# Substitutions in a minibinder against an HxlR-type protein

The target was an HTH hxlR-type domain-containing protein from Nitrososphaerota.

Target sequence: METDPTKPKDFMKNCPIDNTFKIIGKKFTIHIIRNMAMFGQTRFNQMIGSIEDVNPKTLSARLKEMEKSGLITRKVYDEAPIRVEYNLTKKGKDLQGILDQMAAFSMKHDPKKIFKDGKPHTYKQVFKKPVALLN

Starting binder sequence: MRLTKAEWAERIGEIMDEIVVLILRKRDAGEEEEADRFFDELNDIHARLKSGSADDAEIFRELEELRRRILEQ

This is the structural model for those sequences.
């Protein structure tokens, strides 16, 4: 039985959707990425104050896991008081297209939960730019 | 000291950032069980902050005491 790189099951070692889910599928990980990518958050206290229901221990664990996965970097500034900033890497920034599609899905299918007028809207109508694409 | 609500929120946020860094330094140095216990304490203080069961000055004093204990090694 020959392997054929044009047939995905013969070419791939692992499911790429499953691989990405293992990286971003834990509670709060997507919300952290959203807040960093879309709202410019870089500080622990910004995230703990704005992400509903997360506690400090869980947030710290998620940030550590995201750092290990190469989604963010942590930079310590030797100041008084000491300051830490988290920043998206290139890999982390590349999740923007996934966030855009998640938003587009909800805007199309659950407009009564999303919009005050309860009507469907496209991502482009709301944000005045297309959904980001990976190349 | 009499601070506004906004001034307390800023001070609480700053000390919380610092406490997290200090706990992470202990974890990185191999003191993982101690770091976990300090995070549990921080969780408890944060829960009281969110519930409103203590005023901001009390929360800040609790955070200062936690920071002091972490620094004592």
């Amino acid at each position: 039985m020959e392997t054929d790189p044009t047939k995905p099951k013969d070419f791939m070692k692992n499911c790429p959707i499953d691989n990405t889910f293992k990286i971003i599928g834990k509670k709060f990980t997507i919300h952290i990425i959203r807040n960093m990518a879309m709202f410019g958050q870089t500080r622990f206290n910004q995230m703990i104050g704005s992400i509903e229901d997360v506690n400090p221990k869980t947030l710290s664990a998620r940030l550590k896991e995201m750092e290990k996965s190469g989604l963010i970097t942590r930079k310590v500034y030797d100041e008084a008081p000491i300051r830490v900033e988290y920043n998206l890497t290139k890999k982390g920034k590349d999740l923007q297209g996934i966030l855009d599609q998640m938003a587009a899905f909800s805007m199309k299918h659950d407009p009564k939960k999303i919009f005050k007028d309860g009507k469907p809207h496209t991502y482009k109508q709301v944000f005045k730019k297309p959904v980001a694409l990976l190349n | 000291m009499r601070l506004t609500k906004a001034e307390w929120a800023e001070r609480i946020g700053e000390i919380m950032d610092e406490i997290v860094v200090l706990i992470l330094r202990k974890r990185d140095a191999g003191e993982e069980e101690e770091a976990d216990r300090f995070f549990d304490e921080l969780n408890d203080i944060h829960a009281r902050l969110k519930s409103g069961s203590a005023d901001d000055a009390e929360i800040f004093r609790e955070l200062e005491e936690l920071r002091r204990r972490i620094l004592e090694q």

All structures and binding effects here were computed rather than measured, and they could be mistaken.

## N43Q

Asn43, on the binder's second helix, hydrogen-bonded to the target's Asn55 and Lys57 backbone. Predicted affinity following N43Q turned out lower, so the starting design remained the template, the best design so far.

Gln43 rested against the target's Asn55 and Pro56 without either hydrogen bond. Its extra methylene probably carried the amide past its partners.

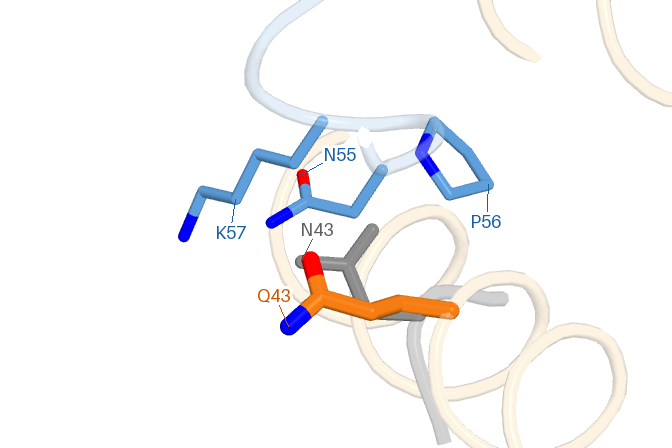
N43Q, with the old side chain in gray, the new one in orange and the target's Asn55, Pro56 and Lys57 in blue. Dashes in these pictures mark polar contacts in a single prediction; a bond that most other predictions lack is treated as absent in the text.

## D28E

Asp28, on the binder's first helix, formed a salt bridge with the target's Arg74. Taken alone, D28E was predicted to tighten binding, and this mutant became the template.

Glu28 kept the same bridge. The longer side chain may have reached the arginine more comfortably, though the contacts themselves did not explain the gain.

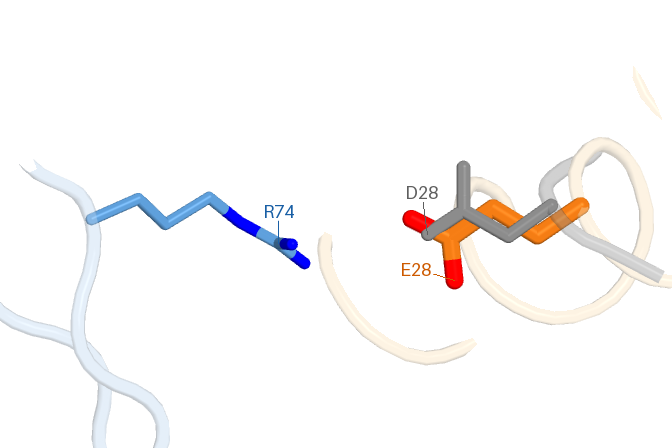
D28E beside the target's Arg74.

## F39G

The binder's Phe39, on helix 2, lay against the target's Lys57 and Ser60. The computed call on F39G was worse than the template.

Gly39 only grazed Lys57. New contacts elsewhere, including a salt bridge from binder Asp36 to that lysine, did not compensate. Removing the ring likely left a gap, and glycine also tends to destabilize helices.

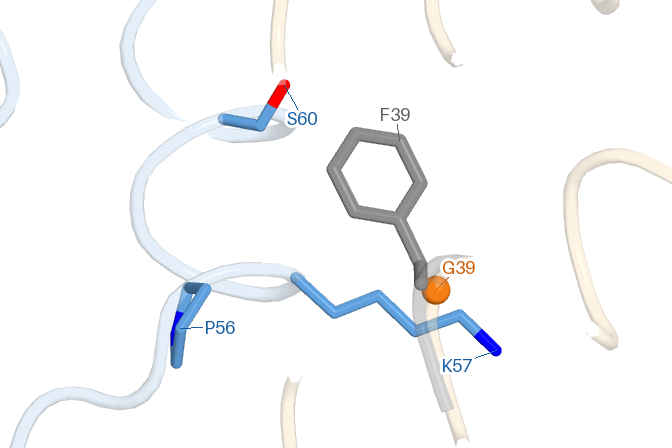
F39G with the target's Pro56, Lys57 and Ser60.

## A9Y/D40F

In the binder, Ala9 on helix 1 had no steady target contact, while Asp40 on helix 2 formed a salt bridge with the target's Lys57. For A9Y/D40F, the predicted result was a loss of binding relative to the template.

Tyr9 merely brushed the target's Asn45, and Phe40 found no lasting partner. The missing salt bridge was a plausible cause, but neither substitution was tested separately.

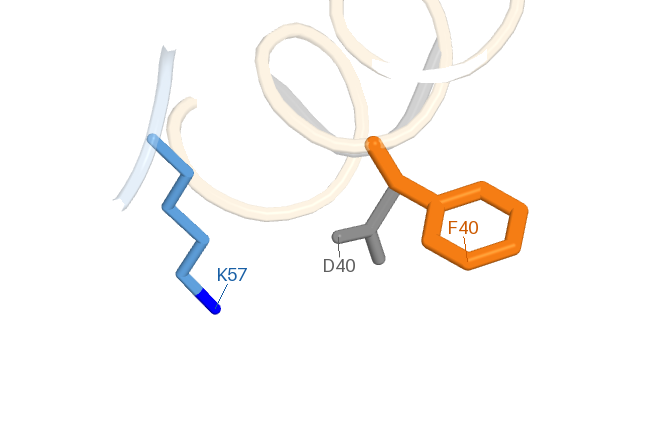
D40F near the target's Lys57.

## L24I

Leu24, on the binder's first helix, lightly touched the target's Ser60 and Arg74. With the template as the baseline, L24I left predicted affinity about level and was not kept.

Ile24 skimmed the same residues plus the target's Tyr86. Such loose contact probably made the side chain's branching unimportant.

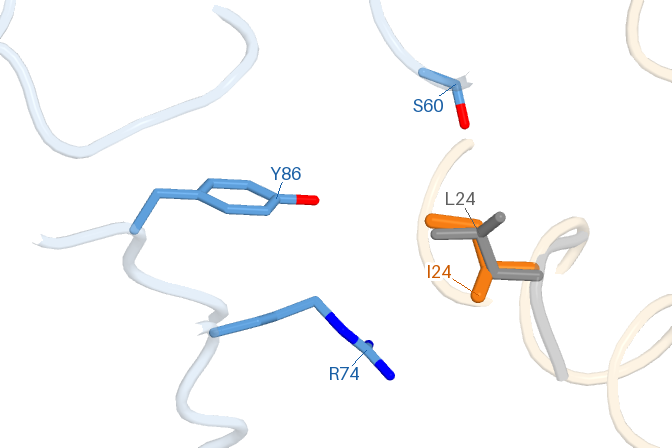
L24I with the target's Ser60, Arg74 and Tyr86.

## D17E/N43E

The binder's Asp17, on helix 1, formed a salt bridge with the target's Arg43 and a hydrogen bond to its Asn45 backbone. Binder Asn43 bonded to the target's Lys57 backbone. In the predictions, D17E/N43E looked like a far worse binder than the template.

Glu17 held on to Arg43 but bonded to the target's backbone at Val84 instead, and Glu43 made no backbone bond. Binder Glu28 and Asp40 lost their salt bridges, while Asp36 gained one. The longer side chains may have shifted the fit, though their effects could not be separated.

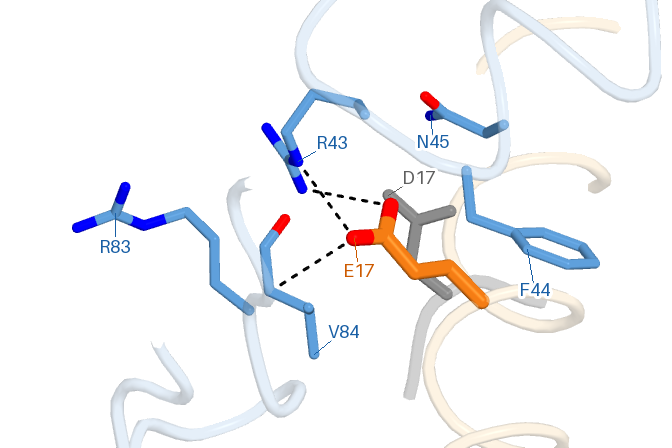
D17E among the target's Arg43, Phe44, Asn45, Arg83 and Val84.

## M16W

Met16, on the binder's first helix, only just reached the target's Ile48. Modelled affinity following M16W turned out far lower.

Trp16 pressed against the target's Phe44 and Asn45, and binder Lys50 gained a salt bridge with target Asp53. These added contacts did not explain the loss; perhaps the indole was too bulky for the helix to sit well.

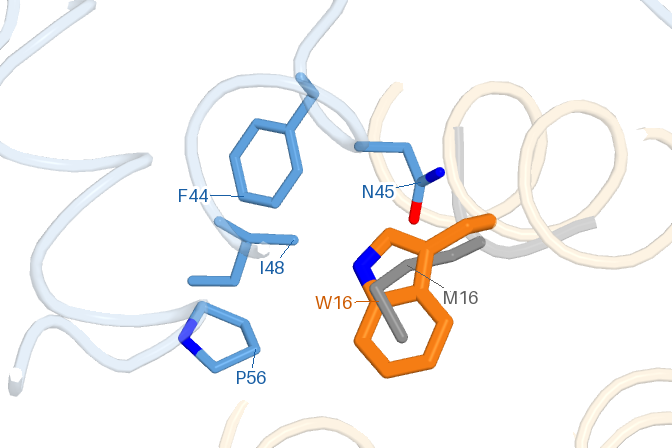
M16W with the target's Phe44, Asn45, Ile48 and Pro56.

## L22K

The binder's Leu22, on helix 1, leaned on the target's Ile82. On its own, L22K was expected to bind less tightly than the template.

Lys22 made no steady target contact. A flexible, charged side chain was probably a poor substitute for leucine beside this hydrophobic loop residue.

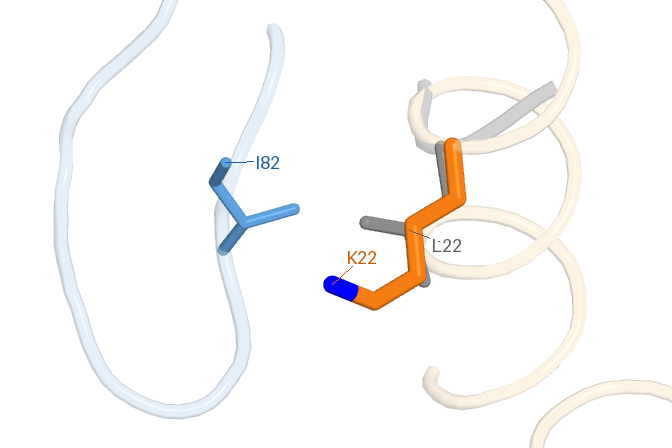
L22K beside the target's Ile82.

## M16I

This substitution replaced binder Met16, with its glancing contact to target Ile48, by a branched residue of similar size. The computed verdict on M16I was no real difference, and methionine stayed.

Ile16 met the target's Phe44. Binder Phe39 picked up target Pro56, while binder Glu18 let go of target Pro81. These small packing changes may have cancelled out.

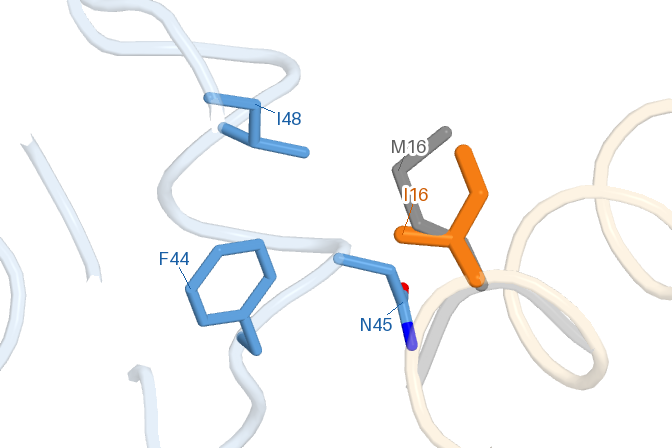
M16I with the target's Phe44, Asn45 and Ile48.

## E14I/I15T

Neither Glu14 nor Ile15, on the binder's first helix, touched the target consistently. For E14I/I15T, the modelled result was a gain in binding, and both substitutions entered the template.

Ile14 settled onto the target's Pro81, while Thr15 stayed out of contact. Binder Met16 now met target Phe44, and binder Glu18 hydrogen-bonded to the target's Ile82 backbone. Nonpolar cover for the proline was an appealing explanation, but the credit belonged to the pair.

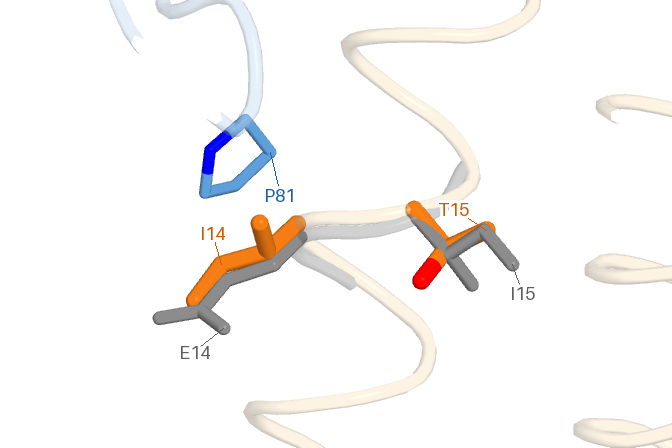
E14I/I15T with the target's Pro81.

## E33A

Glu33, on the binder's second helix, had no lasting target contact. Against the template, E33A kept predicted affinity near baseline and was not adopted.

Ala33 found no partner either, suggesting that the position lay outside the interface.

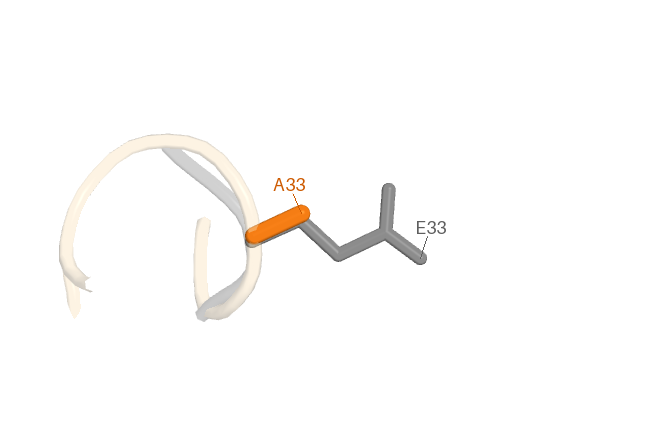
E33A, with no target residue close enough to draw.

## L24I on the updated template

Binder Leu24 still grazed the target's Ser60 and Arg74. As modelled, L24I looked like neither a better nor a worse binder, so leucine remained.

Ile24 again added a faint touch on target Tyr86. Binder Glu18 lost its bond to the target's Ile82 backbone, which suggested that this bond contributed little.

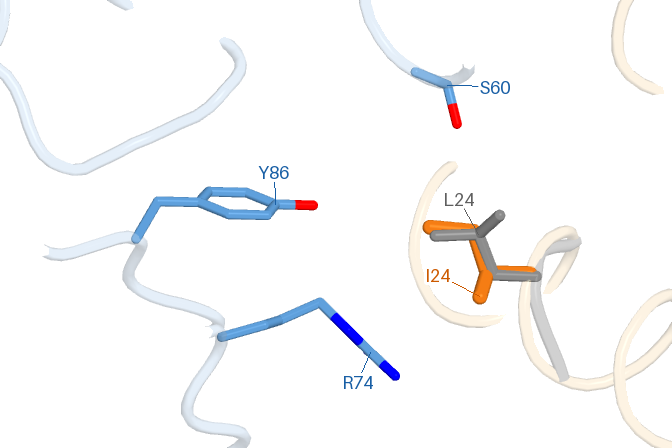
L24I near the target's Ser60, Arg74 and Tyr86.

## F39Y

The ring of binder Phe39 rested on the target's Lys57 and Ser60. Following F39Y, predicted affinity came out lower.

Tyr39 preserved that packing and added a hydrogen bond to Ser60, so the contacts offered no clear reason. Stripping water from the hydroxyl may have cost more than the bond returned.

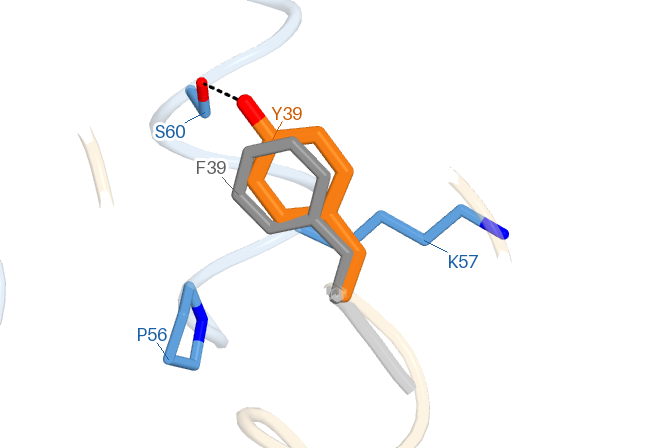
F39Y with the target's Pro56, Lys57 and Ser60.

## M16V/N43T

Binder Met16 lay against target Phe44, while binder Asn43 touched the target's Asn55 and bonded to its Lys57 backbone. Taken together, M16V/N43T was predicted to bind less tightly than the template.

Val16 and Thr43 retained those contacts, and Thr43 also reached target Pro56. However, binder Gly13 and Asp17 lost hydrogen bonds to target Asn45, as did binder Glu18 to target Ile82. Both new residues are beta-branched and less suited to helices, so either might have disturbed the fit.

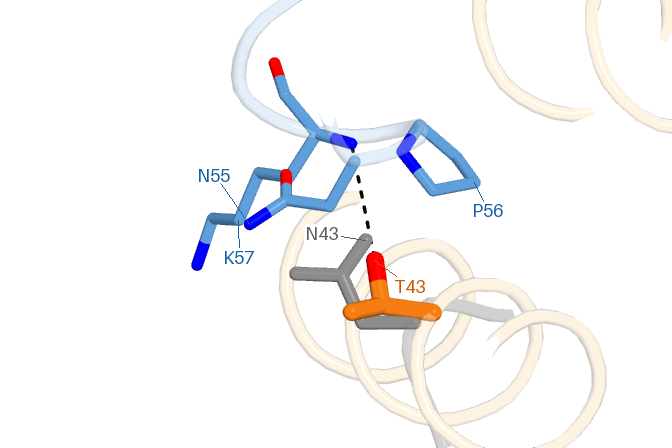
N43T with the target's Asn55, Pro56 and Lys57.

## L42F

Leu42, on the binder's second helix, sat against the target's Pro56. The predicted call on L42F was better, and it joined the template.

Phe42 reached both Pro56 and Phe44 of the target. Binder Met16 moved from Phe44 to target Ile48, and binder Glu18 lost its backbone partner at target Ile82. The larger ring probably filled the hydrophobic patch more completely.

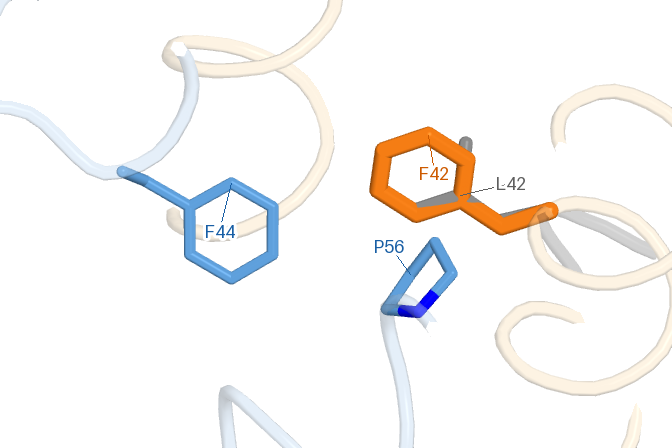
L42F with the target's Phe44 and Pro56.

## D17T

Binder Asp17 formed a salt bridge with the target's Arg43 and hydrogen-bonded to its Asn45 side chain and its Phe44 and Asn45 backbone. For D17T, the computed result was a large loss of binding.

Thr17 simply rested on the target's Val84. Binder Gly13, Val21 and Leu22 also lost contacts with target Asn45, Val76 and Ile82, respectively. Together with the earlier glutamate mutant, this suggested that both the charge and the reach of aspartate anchored helix 1.

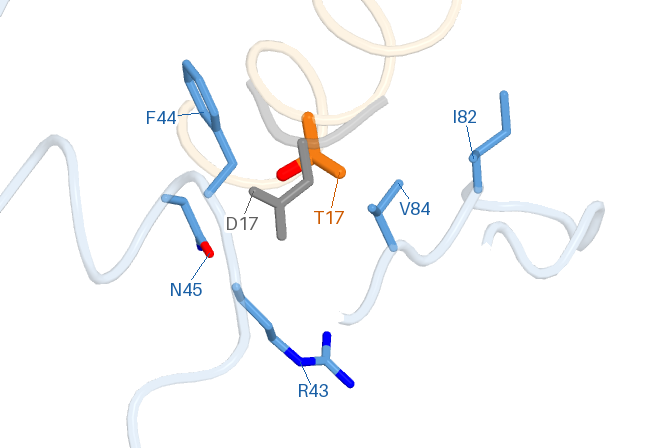
D17T among the target's Arg43, Phe44, Asn45, Ile82 and Val84.

## F42Y

Binder Phe42 spanned the target's Phe44 and Pro56. Relative to the template, F42Y sharply lowered predicted affinity.

The mutant could not be placed reliably on the target, so its contacts were unknown. The nonpolar patch may have offered neither room nor a partner for a hydroxyl.

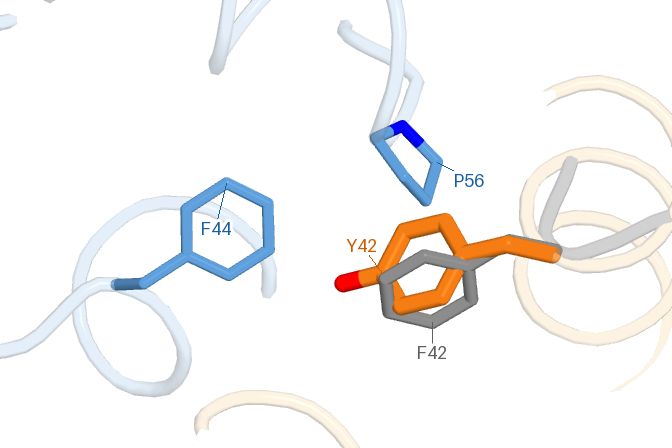
F42Y laid onto the earlier design's pose, with the target's Phe44 and Pro56.

## F42E

Here a carboxylate replaced the binder ring that covered the target's Phe44 and Pro56. In the predictions, F42E looked like a far worse binder than the template.

Glu42 touched only Pro56. Binder Asp17 lost a hydrogen bond to target Asn45, although binder Asn43 gained one to target Asn55. Losing aromatic packing and placing a charge against a nonpolar surface probably both hurt.

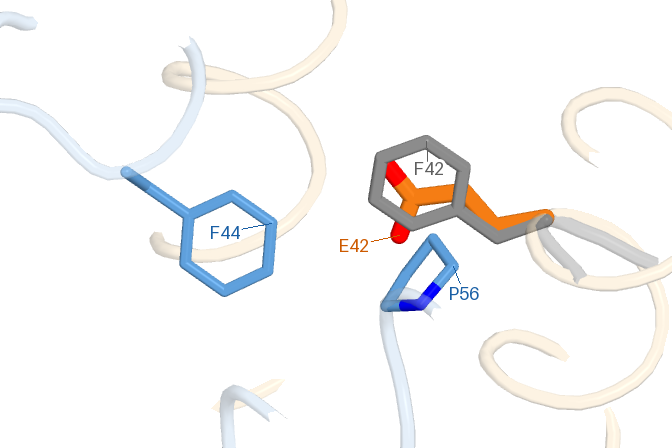
F42E with the target's Phe44 and Pro56.

## D28E/E14I/I15T/L42F together

The best design overall combined these substitutions. It was predicted to bind far better than the starting design, with a confidently modelled interface.

Final binder sequence: MRLTKAEWAERIGITMDEIVVLILRKREAGEEEEADRFFDEFNDIHARLKSGSADDAEIFRELEELRRRILEQ

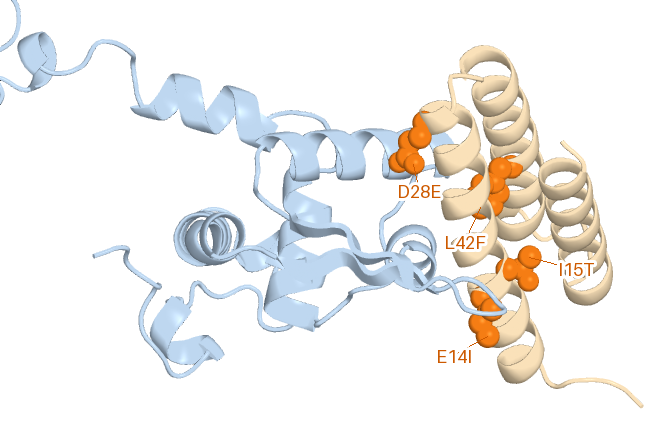
The whole final complex, with the target in pale blue, the binder in pale orange and the side chains changed from the start as orange spheres.

## What this target wanted from a binder

On binder helix 1, the predictions favored aspartate at 17, paired with the target's Arg43 and the backbone just beyond it. They also favored hydrophobic cover for the target's Pro81 and Ile82, supplied by binder Val21, Leu22 and Ile14, the last tested only alongside Thr15. Glutamate at binder position 28 suited target Arg74 better than aspartate did, and position 16 accepted a medium-sized nonpolar residue.

On helix 2, they favored phenylalanine at 42, against the target's Phe44 and Pro56, and at 39, against its Lys57 and Ser60. Binder Asn43 and probably Asp40 were worth keeping for their polar contacts with that lysine.

The predictions argued against hydroxyls on either ring, glycine at 39, charge at 22 or 42, tryptophan at 16, and longer side chains at 43 and probably 17. Added contacts did not ensure better predicted binding; side chains also seemed to need the size and polarity that matched their patch of the target.